Client: The target is the HTH-type transcriptional regulatory protein GabR, from Burkholderiales.

Target sequence: MPGADLPPTLQQRPARDDFRVGLPDASALPFDIWRRLSDRALRRIARGGGEAAQYADPRGQPALREAIARHVSFTRAVGCSADDIVVTAGAQQAFGLLARVLVVPGRTVVAVEQLSYPSLREALAAAGAKVVPVPTDAEGLCVDRLPAEARVVCVTPSHQFPTGVAMSTPRRAALLAFARERQAVVIEDDYDSEFRFAGRPLDALQTLDRADSVCYVGTFSKSLFPALRLGFVVAPPWARAALVRMRELADWHSPVLGQDALADFIAEGHLARHIRKMRKVYGERRRALLEALVRHGADLFEAIPSQAGLHLSARLHAPLRADLLARRAAEAGITLAPLSRYALDPHAADVPEGLAFGYGLIEAARVDDAIRRVAQLARAG

Starting minibinder: MEFENPREYTEKLGELLEAIRKGDEERVEELLKELIKVVGGTEEYAEYFRRLVRLYRRKFREKR

Consultant: Every structure and binding outcome here is a computed prediction, and none has been measured.

Client: With tyrosine in place of the binder's Thr10, is binding tightened or loosened?

Consultant: Greatly loosened, by the look of the prediction. In helix 1, Thr10 hydrogen-bonds to the backbone of target Val101 and nestles against that residue, Trp238 and Ala239. The mutant has no reliable bound structure, plausibly because a tyrosine ring is too large for the space. The starting design remains our reference.

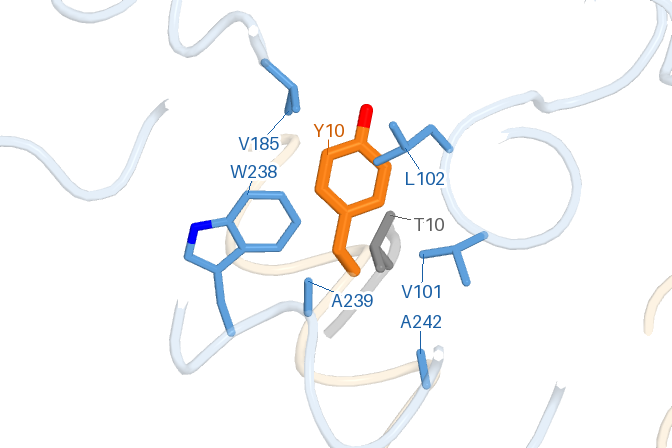
Tyrosine (orange) in place of binder Thr10 (gray), with target residues in blue, including Val101, Trp238 and Ala239. In every panel, a dashed line is a polar contact in that particular model; only those that persist from model to model count as bonds in the text.

Client: What's the verdict on glutamate in place of Pro6, together with methionine in place of Tyr56?

Consultant: Unfavorable: much weaker predicted binding. Pro6 rests on target Arg151 and Val185, while glutamate trades Arg151 for Leu102. Methionine keeps the tyrosine's contact with target Leu249, but binder Phe60 loses its own. Removing either a rigid proline or a broad aromatic ring could be costly, and this mutant cannot separate the two.

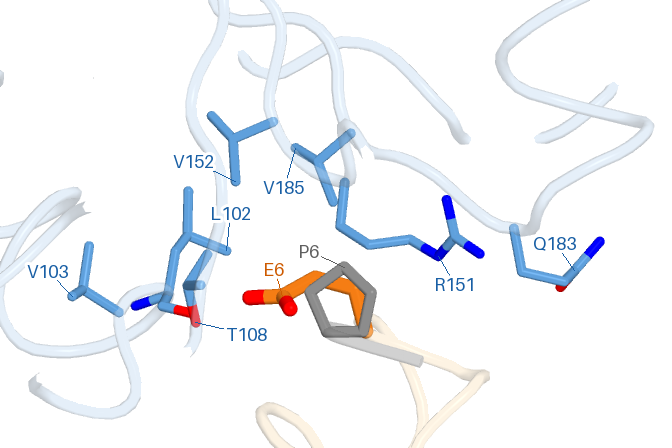
Glutamate in place of binder Pro6, with target Leu102, Arg151 and Val185.

Client: What do threonine in place of Asn5 and asparagine in place of Phe60 do to binding?

Consultant: They are predicted to weaken it sharply. Threonine sits against target Gln183, which Asn5 only grazes, but binder Arg7 loses its packing there. In helix 3, Phe60 lies on target Leu249, whereas asparagine finds no lasting partner. A polar group may suit that hydrophobic neighbor poorly, though either mutation could be responsible.

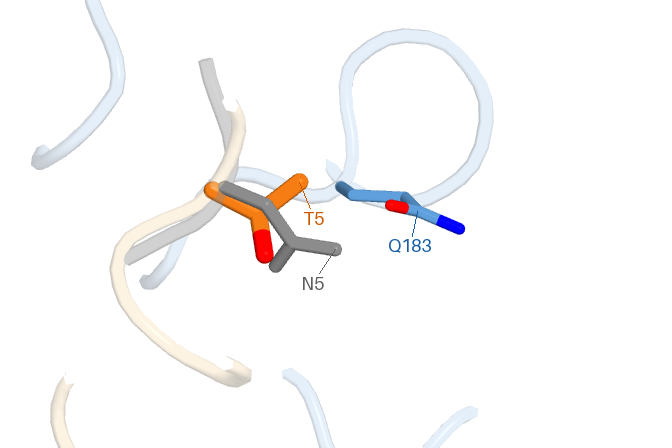
Threonine in place of binder Asn5, with target Gln183.

Client: True or false: relative to the reference, aspartate in place of Phe60 would favor binding.

Consultant: False; it is expected to disfavor binding. The ring's contact with target Leu249 disappears and aspartate makes no stable replacement, although binder Lys59 gains a hydrogen bond to that leucine's backbone. A negative charge may be unwelcome so near the target's Leu249 and acidic Glu248.

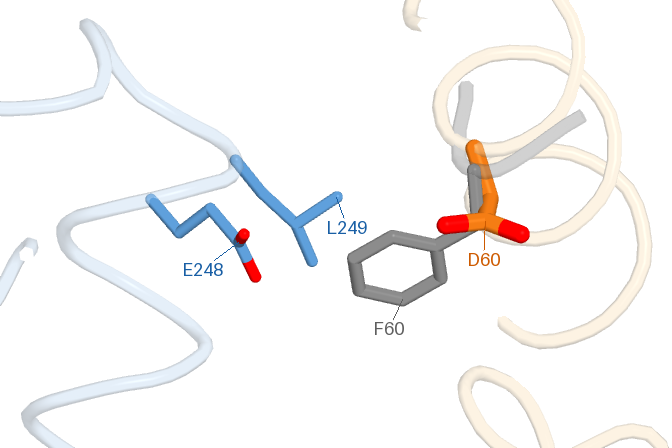
Aspartate in place of binder Phe60, with target Glu248 and Leu249.

Client: Leucine in place of Phe60: good idea or bad idea?

Consultant: Good idea; predicted affinity rises. Leucine also gives up target Leu249 and only brushes Glu248, so that ring contact is dispensable. Meanwhile, binder Leu13, Leu17 and Leu52 all gain contact with target Met246. Perhaps a smaller side chain that is still hydrophobic lets the helices settle around the methionine. This mutant becomes the reference.

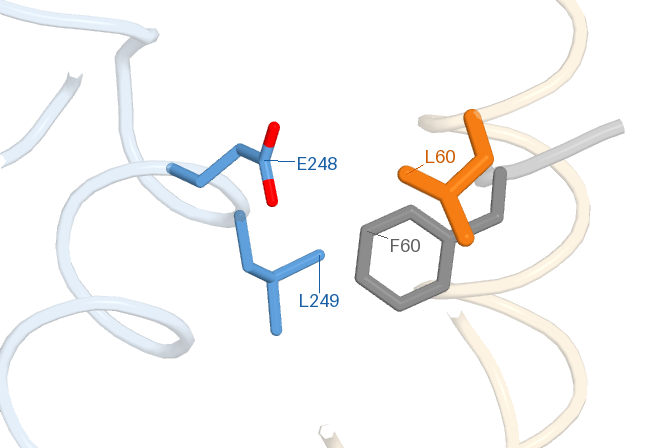
Leucine in place of binder Phe60, with target Glu248 and Leu249.

Client: Characterize the outcome of leucine in place of Asn5, plus aspartate in place of Thr10.

Consultant: Severely impaired binding, as modelled. In the reference, Asn5 meets target Gln183, and Thr10 sits among target Val101, Trp238 and Ala239. The mutant cannot be placed with confidence, so its contacts are unknown. Burying aspartate's charge in that nonpolar pocket is a likely cost, but the leucine may contribute.

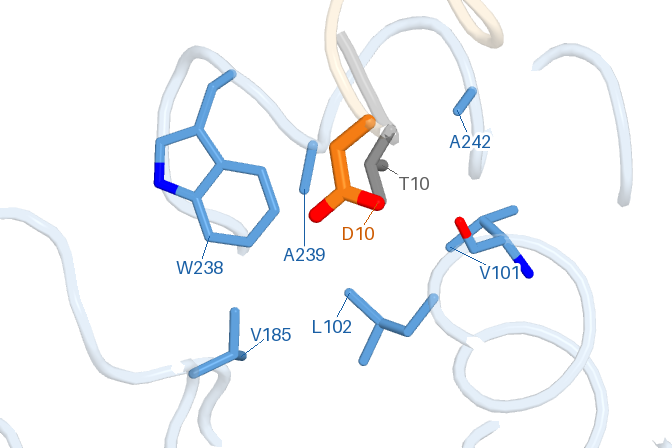
Aspartate in place of binder Thr10, laid onto the reference's pose, with target Val101, Trp238 and Ala239.

Client: With valine in place of Glu4 and methionine in place of Arg7, is binding tightened or loosened?

Consultant: Tightened, the prediction suggests. Glu4 makes a backbone hydrogen bond to target Arg151, while valine leans on target Val104. The loop's other contacts shift too: binder Phe3 moves from Val104 to Arg151, and binder Glu2 gains a backbone hydrogen bond to target Arg107.

Arg7 hydrogen-bonds to the target's Ser213 and the backbones of Ala179, Ala184 and Ala211. Methionine surrenders those bonds, stays against Ser213 and Trp238, and exchanges Gln183 for Val185. Nonpolar packing may pay better here than stripping water from a charged group, though neither mutation can take sole credit. Both carry forward into the new reference.

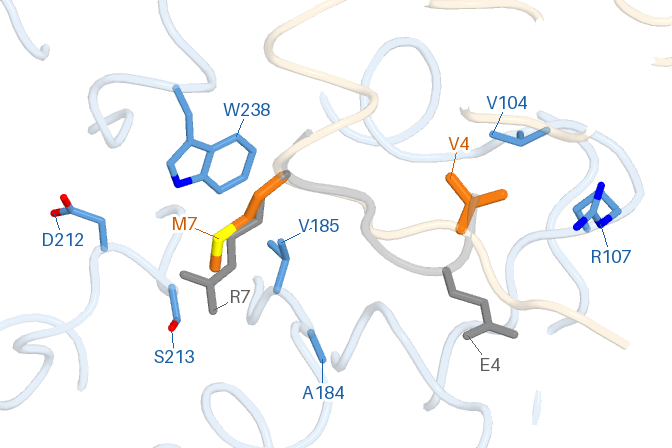
Valine in place of binder Glu4 and methionine in place of Arg7, with target Val104, Val185, Ser213 and Trp238.

Client: What's the verdict on arginine in place of Lys33?

Consultant: Indifferent: no real change in computed binding. Neither side chain engages the target persistently from this spot in helix 2, and the positive charge is preserved. The reference keeps lysine.

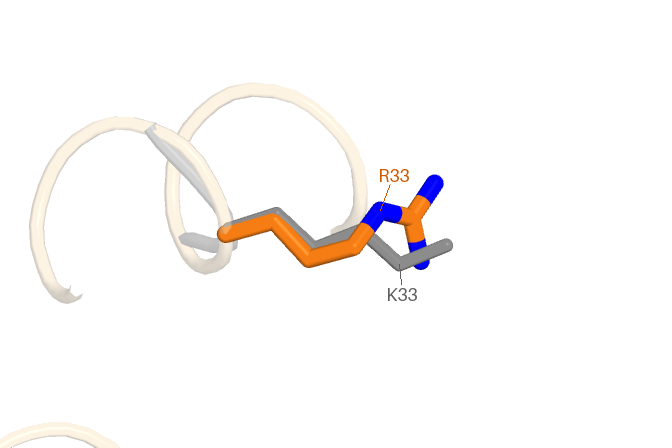
Arginine in place of binder Lys33, with no target residue close enough to draw.

Client: What does alanine in place of Thr10 do to binding?

Consultant: Nothing notable; predicted binding holds steady. Alanine still touches target Trp238 but loses Ala239 and Val101, hydrogen bond included. That bond therefore seems unnecessary. Taken with the tyrosine and aspartate mutants, this suggests that being small and uncharged matters more. The reference retains threonine.

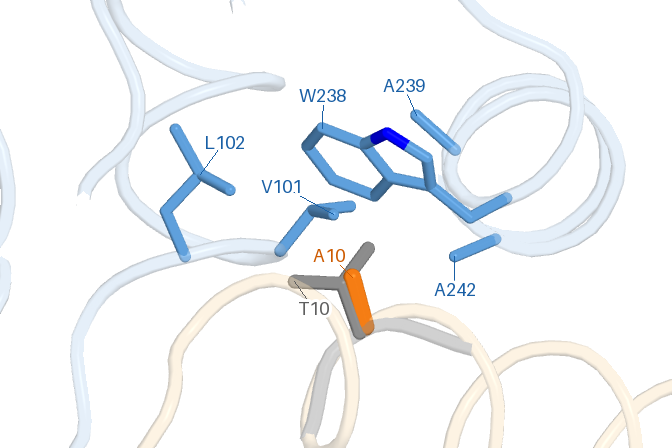
Alanine in place of binder Thr10, with target Val101, Trp238 and Ala239.

Client: True or false: valine in place of Leu13, with lysine in place of Leu52, would favor binding.

Consultant: False; modelled binding is far weaker. Both leucines press on target Met246, and Leu13 also reaches Val101. The shorter valine merely skims target Ala242, lysine holds no contact, and binder Leu17 loses Met246 as well. The likely cause is the breakup of this hydrophobic cluster, with each mutation's share unknown.

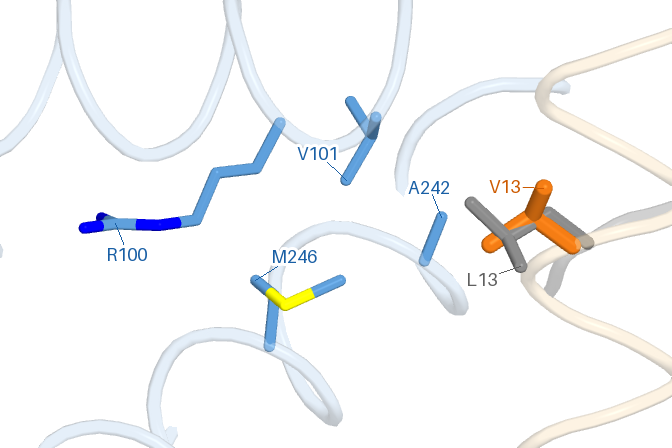
Valine in place of binder Leu13, with target Val101, Ala242 and Met246.

Client: Tyrosine in place of Lys63: good idea or bad idea?

Consultant: Bad idea; binding is predicted to drop. Both side chains lie against target Tyr55 and Trp252, but only lysine forms a salt bridge with target Glu248. The charge appears to supply something that an aromatic ring cannot replace.

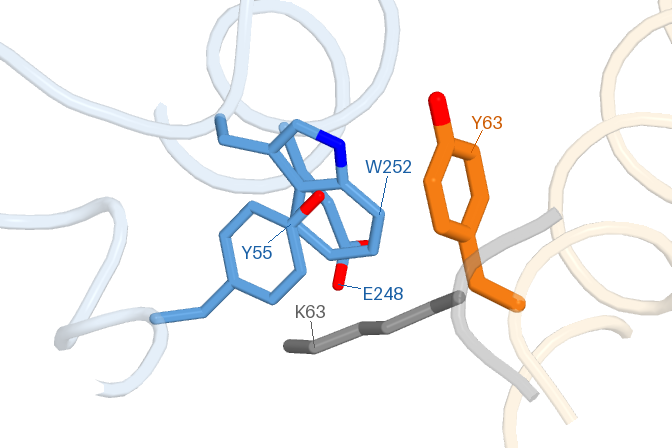
Tyrosine in place of binder Lys63, with target Tyr55, Glu248 and Trp252.

Client: Characterize the outcome of proline in place of Met1.

Consultant: Essentially unchanged binding, in the prediction. Either residue makes only glancing contact with target Arg107, so the tip of the chain probably contributes little. Methionine stays.

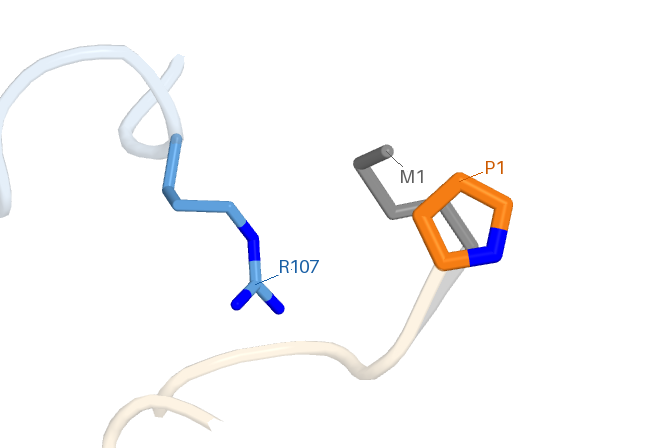
Proline in place of binder Met1, with target Arg107.

Client: With arginine in place of Glu11, is binding tightened or loosened?

Consultant: Seemingly neither, as computed. Both rest against target Trp238. Since reversing the charge makes little difference, the contact may rely on the hydrocarbon stretch that both side chains have. The reference keeps glutamate.

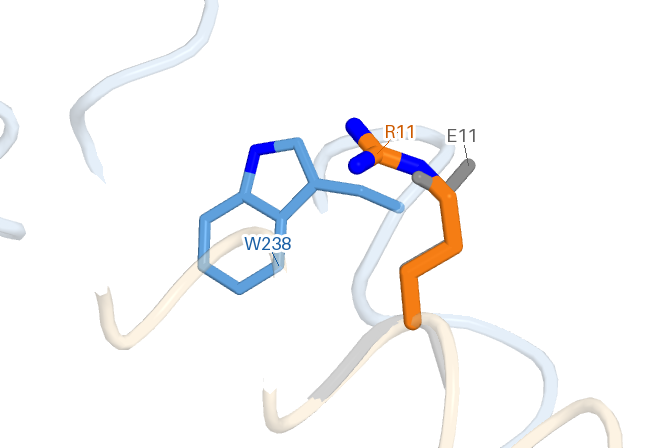
Arginine in place of binder Glu11, with target Trp238.

Client: Which design comes out best overall?

Consultant: The one with valine in place of Glu4, methionine in place of Arg7 and leucine in place of Phe60. It is predicted to bind far better than the starting design, and its interface is modelled with confidence.

Its sequence: MEFVNPMEYTEKLGELLEAIRKGDEERVEELLKELIKVVGGTEEYAEYFRRLVRLYRRKLREKR

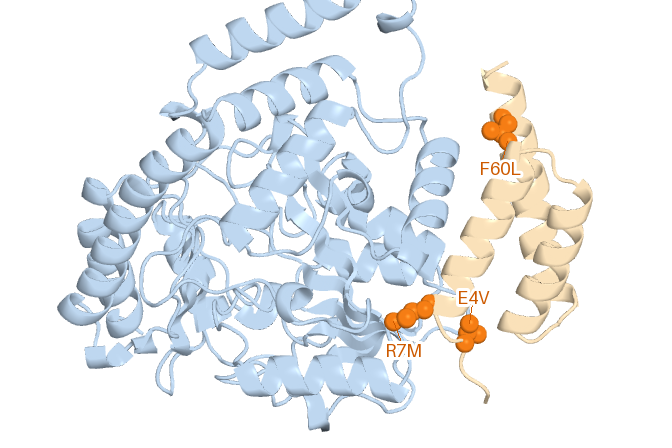
The whole final complex, with the target pale blue, the binder pale orange and the side chains that differ from the start as orange spheres.

Client: What does this target want from a binder?

Consultant: The predictions favor a hydrophobic center, with binder Leu13, Leu17 and Leu52 gathered around target Met246, and a small, uncharged residue such as threonine or alanine at binder position 10. They favor binder Val4 and Met7 as a pair, the first against target Val104 and the second against Val185 and Trp238. At binder position 60 they prefer leucine, apparently for its indirect effect on packing.

Charge seems useful where it has a partner, as binder Lys63 has in target Glu248. Binder Glu18 and Arg21 also form modelled salt bridges, with target Arg245 and Glu248 respectively, and binder Tyr9, Tyr45 and Tyr48 cover the target stretch from Val101 to Arg107, though no mutant tests these residues. Binder positions 1, 11 and 33 tolerate the substitutions tried.

The predictions argue against bulk at binder position 10, an acid at 60 and loss of the positive charge at 63. On the less certain evidence of paired mutations, they also favor keeping Pro6 and Tyr56, and avoiding a charge at 10, a shorter side chain at 13 or a lysine at 52.